# Editing a nanobody against an actinomycete thioesterase

Target sequence: MTHRDAFNAALAHLVPQAHRMGVRAVELEPGRIACRVPLDGNGNHIGTMYAGVLFTVAEVLGGGICLPSFDLTRYYPVVRSVRIDFTKPARTDVVAEAALDGIEAIRTEVQAHGRADFTLNATLRDTTGIVVASTEGAYQLRAR

Starting nanobody: EVQLVESGGGLVQAGGSLRLSCVASGINIDNSWLAWYRQPPGNERDWVATIYLDLTYYADSVKGRFTVSRDNAKNTLYLQMNSLEPEDTATYYCWDVKNDIWGQGTLVTVSS

The two are predicted to dock like this:
């Protein structure tokens, strides 16, 4: 079972609201994550994707990207802050993606000090490839 | 450097088929976000189709008639165009979304 498949199989339990929105990982590898969310069922009154859905598909990337690289029975991620900029109307399904460098440094820091900060920046694109939103997320990995 | 080269365009009668190719170099297409766009004469580029990992998307005007695919061994993106109509006449471009690199285009002319 791939990390992507494991995340998707567990999503209904881990983040039930994201599951109901239809959020699903399409890629999950060490240091890389992409999730999609459909427009159908998630639109606002003017036919664009509800801003909260855009936030959700981006925010879940922070927890999901930890799965392939950290032992989540010993560590847990927390979100500290997320800034989201809405740059164009989202009138289609959306894919949010992010990359994380420096995984070994994060692991060393959390082992040595019980916590490690990291930043995760996401790009959200519509089906035509156009950027509709972006995020800057501050997260912390903590020992249990 | 990333380069994309389209080929396979030409003149075809309405109802016919063509297969366009986009050969990539400088990237590995199996993880790439790739799209086909087309520019009708005297008009702006219109989105046609996108492929990213297992996801494919199509413009309503081509849905059911066009199929985007790739061959990772040949590092090549394809657009299979069936049931062509005169309104499909355009220069077709492939686009590497993340690197913002376009090919030079291949002309498709559909005669009535």

The site on this thioesterase is mostly strand surface, including target V26, E27, R36, V95, E97 and R125, with a loop from T127 to I130 alongside. The nanobody meets it with all three CDRs and with framework residues Y37 and W47.

All structures and binding effects here are computed predictions, and none is a lab measurement. Numbering runs sequentially along each chain, with no antibody scheme. Edits are always on the binder, and "the parent" is the best design so far.

## Round 1: W33F and Y52F

In CDR1, W33 rests on target V95, R125 and G129. In CDR2, Y52 touches target V95 and hydrogen bonds to target E97. In complex with the target, the double edit is predicted to be affinity-neutral.

F33 keeps target R125 and G129, while F52 gives up the hydrogen bond and lies against target A34 and V95. Aromatic packing seems to matter more here than that bond. The parent stays.

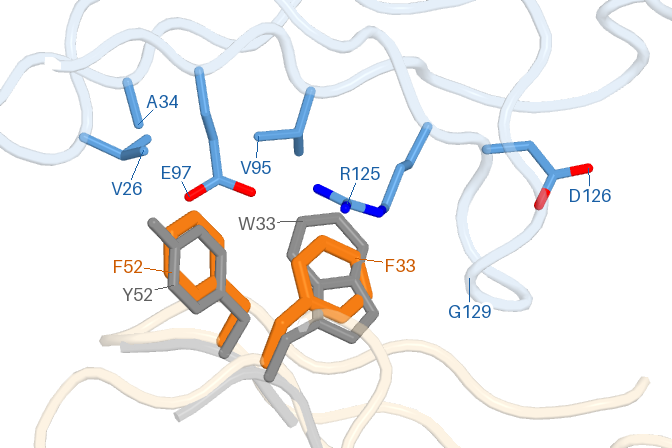
W33F and Y52F near target V95, E97 and R125, with old side chains gray, new ones orange and target residues blue. In every panel, a dashed line is a polar contact in that particular model; the discussion ignores those that don't recur across predictions.

## Round 2: T50H and Y57T

These CDR2 residues share target T127: T50 hydrogen bonds to its backbone and Y57 leans on it. Predicted affinity after the edits stands far below the parent's.

The variant has no reliable binding pose. Histidine may crowd the loop, and threonine offers less surface than tyrosine, but the effects can't be separated.

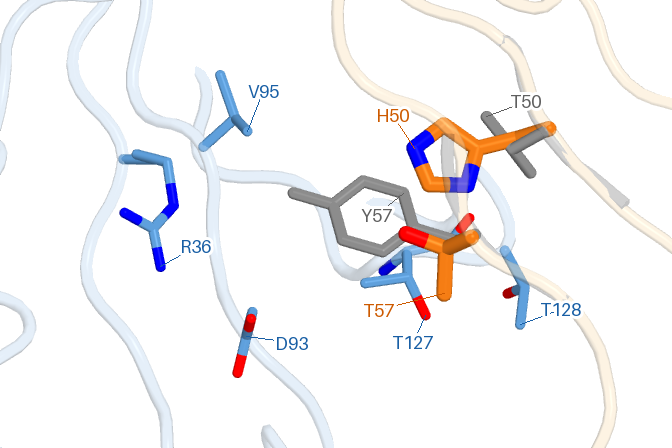
T50H and Y57T laid onto the parent's pose, near target T127 and T128.

## Round 3: L55Y and W95N

L55 in CDR2 touches target V26 and R36, and W95 in CDR3 covers target G129 and I130. The pair gives a predicted affinity loss.

Y55 keeps leucine's partners, but N95 finds no lasting contact, and the hydrogen bonds from binder Y37 and Y52 disappear. Removing the big indole from the target loop is the likelier cause, though neither edit is tested alone.

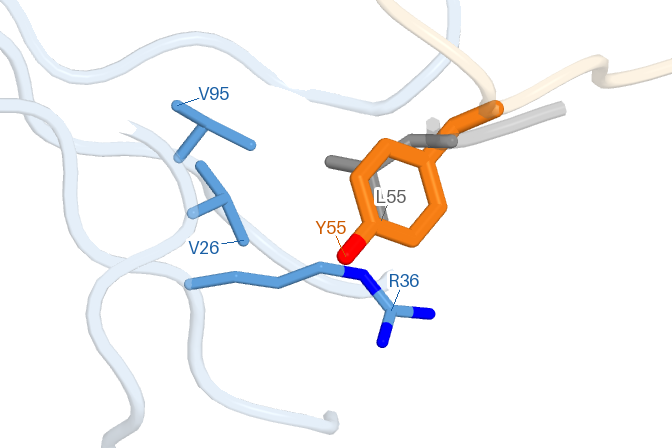
L55Y beside target V26, R36 and V95.

## Round 4: W33S

This edit changes only the tryptophan lying across target V95, R125 and G129. Honestly, it looks like a step backward in predicted binding.

No dependable pose emerges. Phenylalanine is tolerated here in round 1, so serine is probably just too small to fill the space.

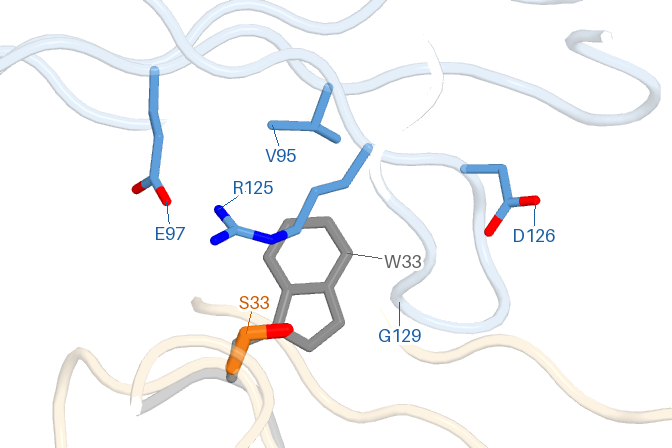
W33S near target V95, R125 and G129.

## Round 5: L55K and V97L

L55 sits against target V26 and R36, and V97 in CDR3 against target R125 and G129. With these edits installed, the nanobody is expected to be a far inferior binder.

Its placement is uncertain. Lysine would put a positive charge near target R36, and leucine adds bulk by the loop, so either could be responsible.

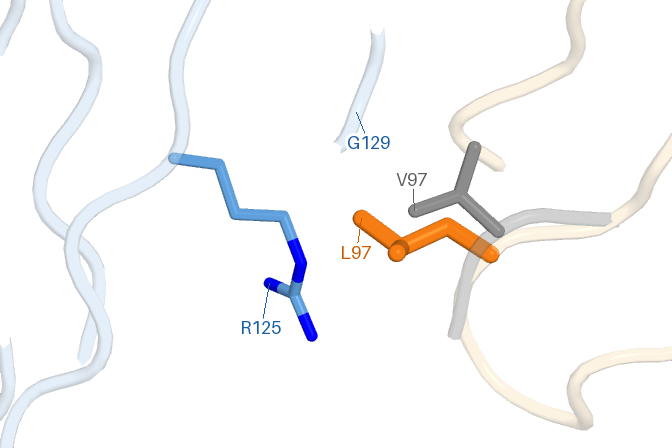
V97L laid onto the parent's pose, beside target R125 and G129.

## Round 6: Y52I and Y57P

Y52 contacts target V95 and E97, and Y57 contacts target T127. In the modelled complex, replacing them is strongly affinity-reducing.

There is no trustworthy pose to inspect. CDR2 loses two aromatic rings, and proline may also distort its backbone.

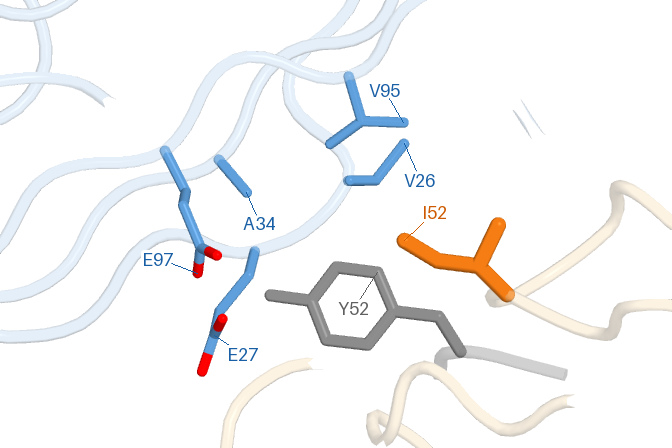
Y52I near target A34, V95 and E97.

## Round 7: T50L

T50 hydrogen bonds to the backbone of target T127. Computed affinity after T50L falls below the parent's.

The binder doesn't settle into a clear position. Leucine is larger and has no hydroxyl, so it plausibly loses the bond and crowds the loop too.

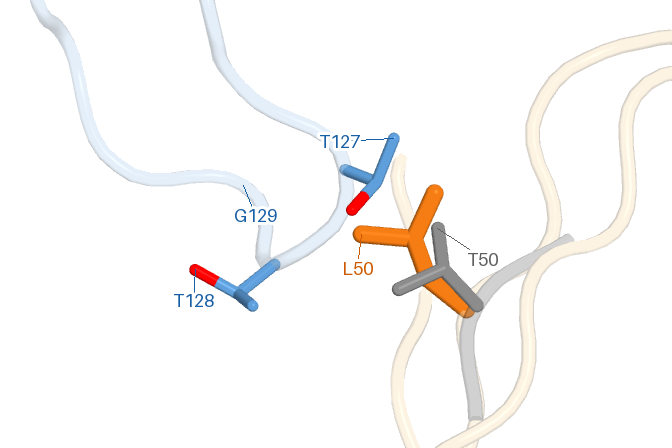
T50L beside target T127, T128 and G129.

## Round 8: T50Q

The same threonine, bonded to the target T127 backbone, now becomes a longer polar residue. The result is a large predicted affinity loss.

Again the pose is unresolved. Glutamine can hydrogen bond, so polarity alone seems insufficient. Histidine, leucine and glutamine are all bigger than threonine, which suggests a tight space.

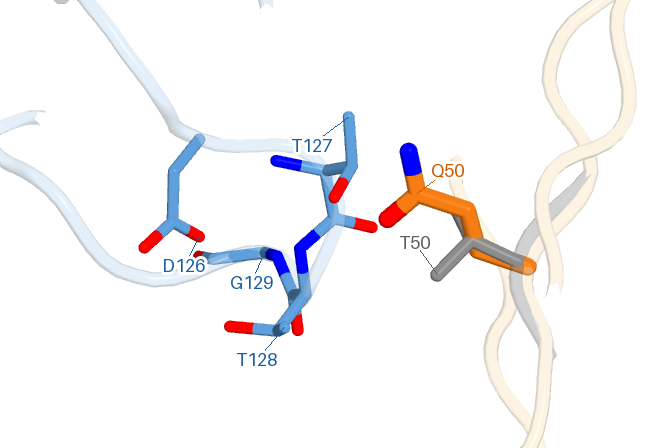
T50Q laid onto the parent's pose, beside target D126 to G129.

## Round 9: L55Y and V97W

L55 touches target V26 and R36, while V97 touches target R125 and G129. In the prediction, this mutant looks like a big step backward.

It has no convincing pose. Y55 still allows one in round 3, so suspicion falls on tryptophan being too bulky for position 97.

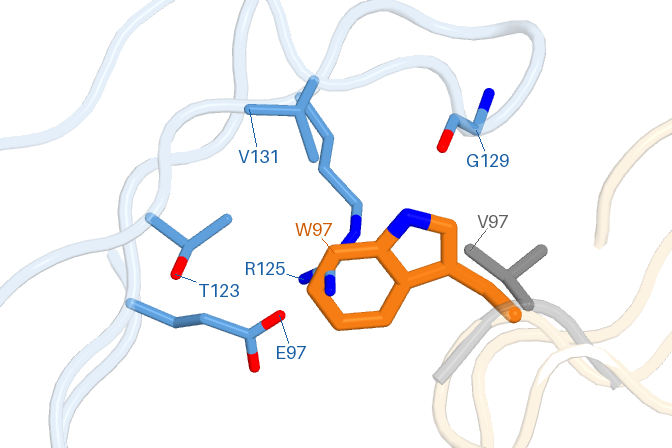
V97W laid onto the parent's pose, near target R125 and G129.

## Round 10: L53H and Y57F

L53 in CDR2 lies on target V26 and E27, and Y57 on target T127. With both edits in, the nanobody should be about an equivalent binder, going by the prediction.

H53 keeps only target E27, and F57 still meets target T127. The tyrosine hydroxyl appears dispensable, and position 53 seems forgiving. The parent is unchanged.

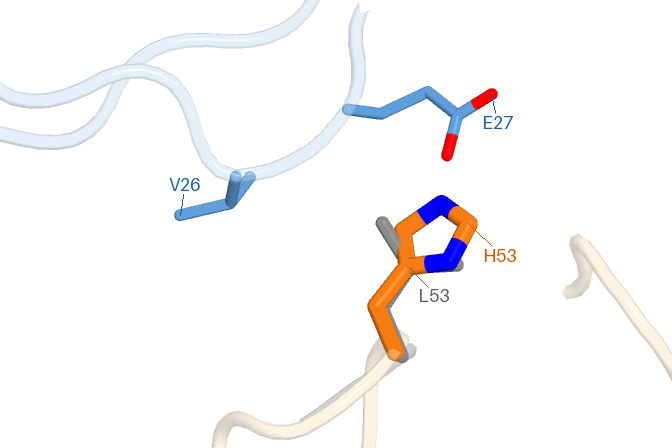
L53H beside target V26 and E27.

## Round 11: Y52P and Y57I

Y52 reaches target V95 and E97, and Y57 rests on target T127. This combination is predicted to reduce affinity sharply.

No pose can be trusted. As in round 6, both rings go and a proline arrives, so lost packing and backbone strain are both candidates.

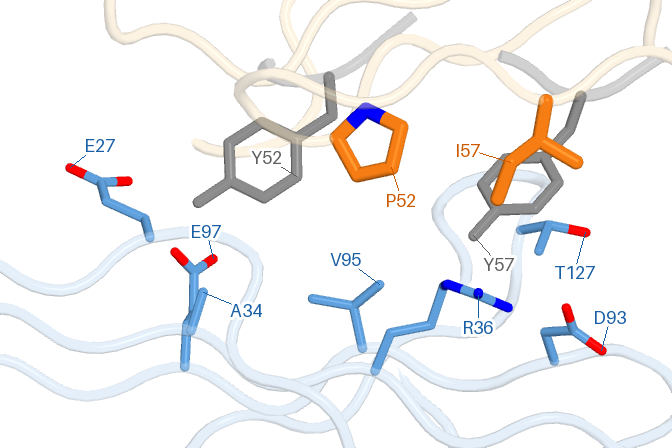
Y52P and Y57I near target V95, E97 and T127.

## Round 12: N31R

N31 in CDR1 only grazes target E27 and R32. Predicted affinity after N31R stands above the parent's.

R31 forms a salt bridge with target E27 and lies against target R32, despite their like charges. The new charge pair apparently outweighs that repulsion and some loosening at the target loop, including the loss of binder Y37's hydrogen bond. N31R is carried forward.

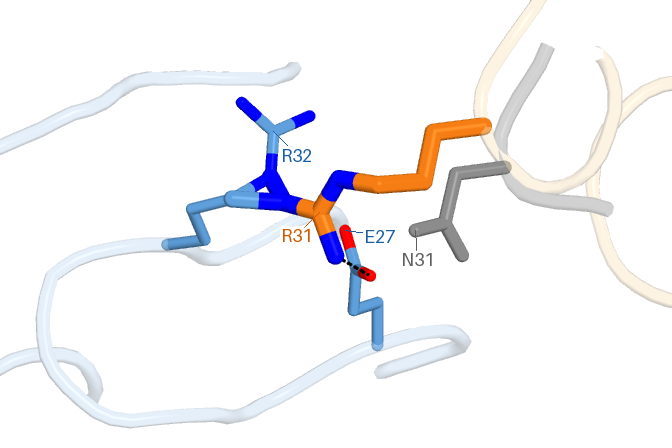
N31R with target E27 and R32.

## Round 13: D54N and L55Q

In CDR2, D54 makes a salt bridge with target R4, and L55 touches target V26. The edits bring a large predicted affinity loss.

N54 merely brushes target R4 and V26. Q55 keeps target V26 and adds a hydrogen bond to target R36. That probably can't repay the lost salt bridge, although glutamine may carry its own cost.

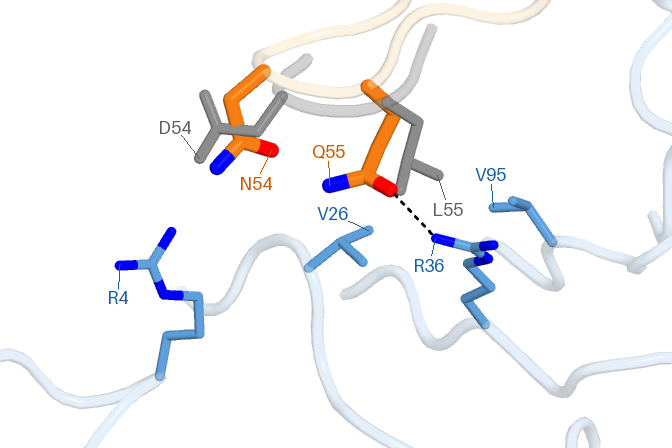
D54N and L55Q near target R4, V26 and R36.

## Round 14: Y57Q

Y57 lies against target T127. Honestly, Y57Q looks like a step backward for modelled affinity.

Q57 still touches that threonine and some loop contacts return, but binder W33 and Y52 lose their hydrogen bonds to target E97. Since phenylalanine is tolerated, a flat ring here may help hold the binder in register.

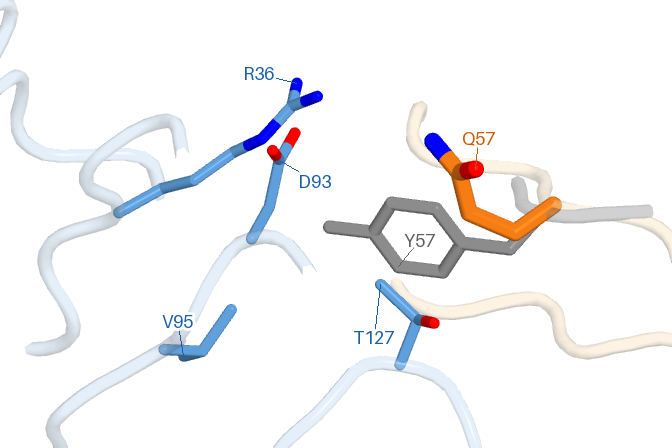
Y57Q near target D93, V95 and T127.

## Round 15: W33T

In this parent, W33 covers target V95, R125 and G129 and hydrogen bonds to target E97. With W33T installed, the binder is predicted to be much inferior.

T33 makes no persistent contact, and binder K98 comes away from target R125. Together with serine, this argues that position 33 needs a ring to span the gap.

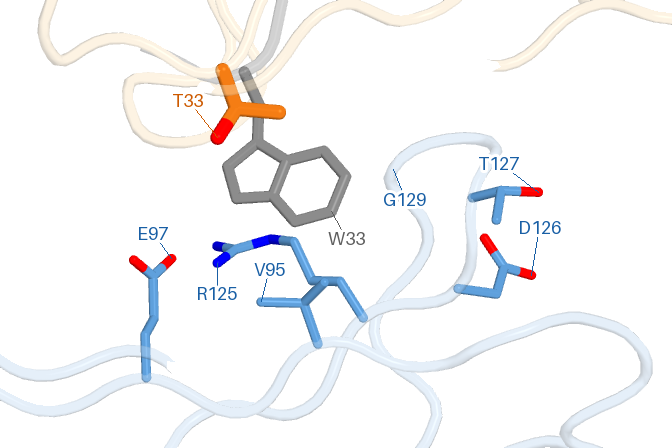
W33T near target V95, E97, R125 and G129.

## Round 16: W33F and V97A

W33 contacts target V95, E97, R125 and G129, and V97 touches target G129. In the computed complex, the pair is strongly affinity-enhancing.

F33 keeps target R125 and G129, and A97 stays on target G129. Binder Y37 regains its hydrogen bond to the target T128 backbone, and binder W95 returns to target G129. Smaller side chains may let the loop seat better, though neither edit can claim the credit alone. Both join the parent.

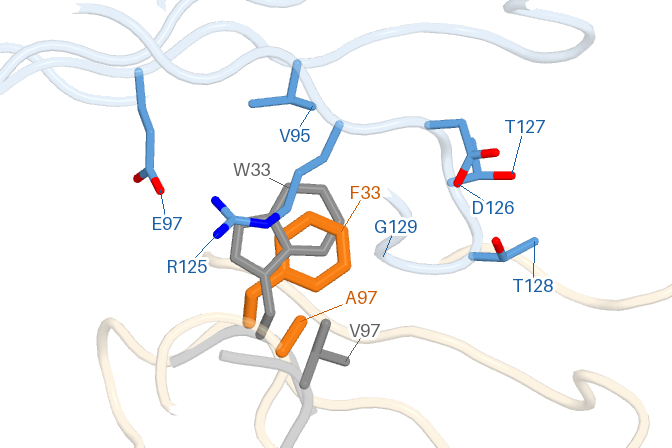
W33F and V97A near target V95, R125 and G129.

## Round 17: L53M and K98R

L53 touches target V26 and E27, and K98 in CDR3 forms a salt bridge with target E97. Expected affinity after these edits stands above the parent's.

M53 keeps target E27. R98 bridges target E27 and E97, though it sits near the like charge of target R125, and binder R31 now pairs with target E29 too. The wider charge network is a plausible reason, but methionine may contribute. Both edits are kept.

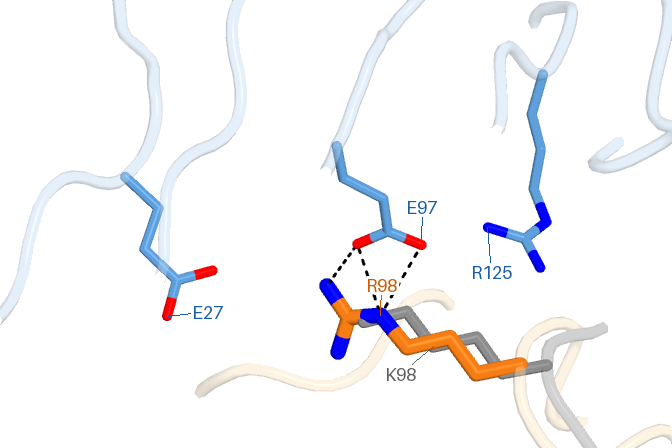
K98R with target E27, E97 and R125.

## Round 18: A97F

A97 now makes only light contact with target R125 and G129. A97F gives a predicted affinity loss.

F97 presses against target R125, T128 and G129, while binder F33 loses target G129. The added ring seems to displace its neighbour, which fits the leucine and tryptophan variants here. Alanine stays.

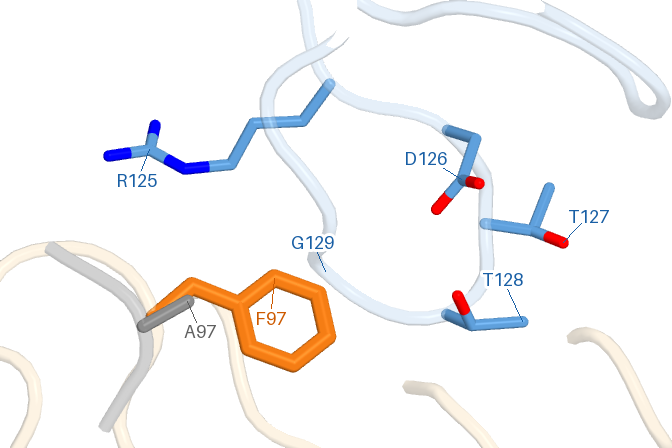
A97F beside target R125, T128 and G129.

## What this target wants

The best design is the one from round 17, carrying N31R, W33F, L53M, V97A and K98R. Its modelled interface is confident, and it is predicted to bind far better than the start.

Final nanobody: EVQLVESGGGLVQAGGSLRLSCVASGINIDRSFLAWYRQPPGNERDWVATIYMDLTYYADSVKGRFTVSRDNAKNTLYLQMNSLEPEDTATYYCWDARNDIWGQGTLVTVSS

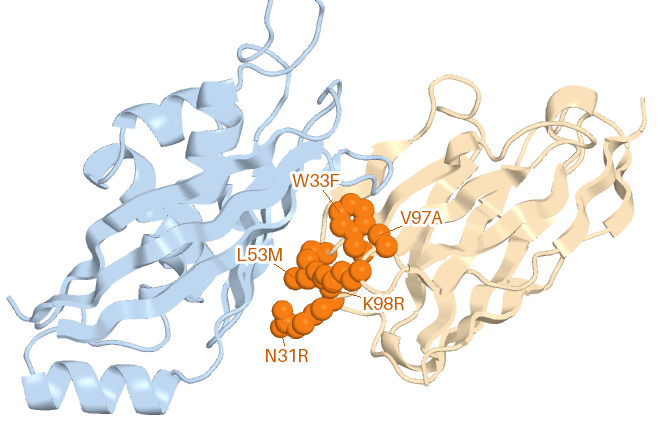
The final complex, with the target pale blue, the binder pale orange and side chains that differ from the start as orange spheres.

The predictions favor arginines at binder 31 and 98, facing the acidic patch of target E27, E29 and E97. They also favor keeping binder D54, the partner of target R4, although that evidence comes from a paired edit.

Around target V95, R125 and the T127 to G129 loop, they favor aromatic residues at binder 33 and 57, and probably at 52 and 95. Binder T50 and Y37 supply hydrogen bonds to the loop backbone, with W47 alongside. Position 53 appears flexible, while no variant replacing L55 matches its parent.

On these predictions, avoid small polar residues at binder 33, larger side chains at 50, bulk at 97, and trading the CDR2 rings for proline or branched residues. Close to the target loop, fit seems to count for more than added contact.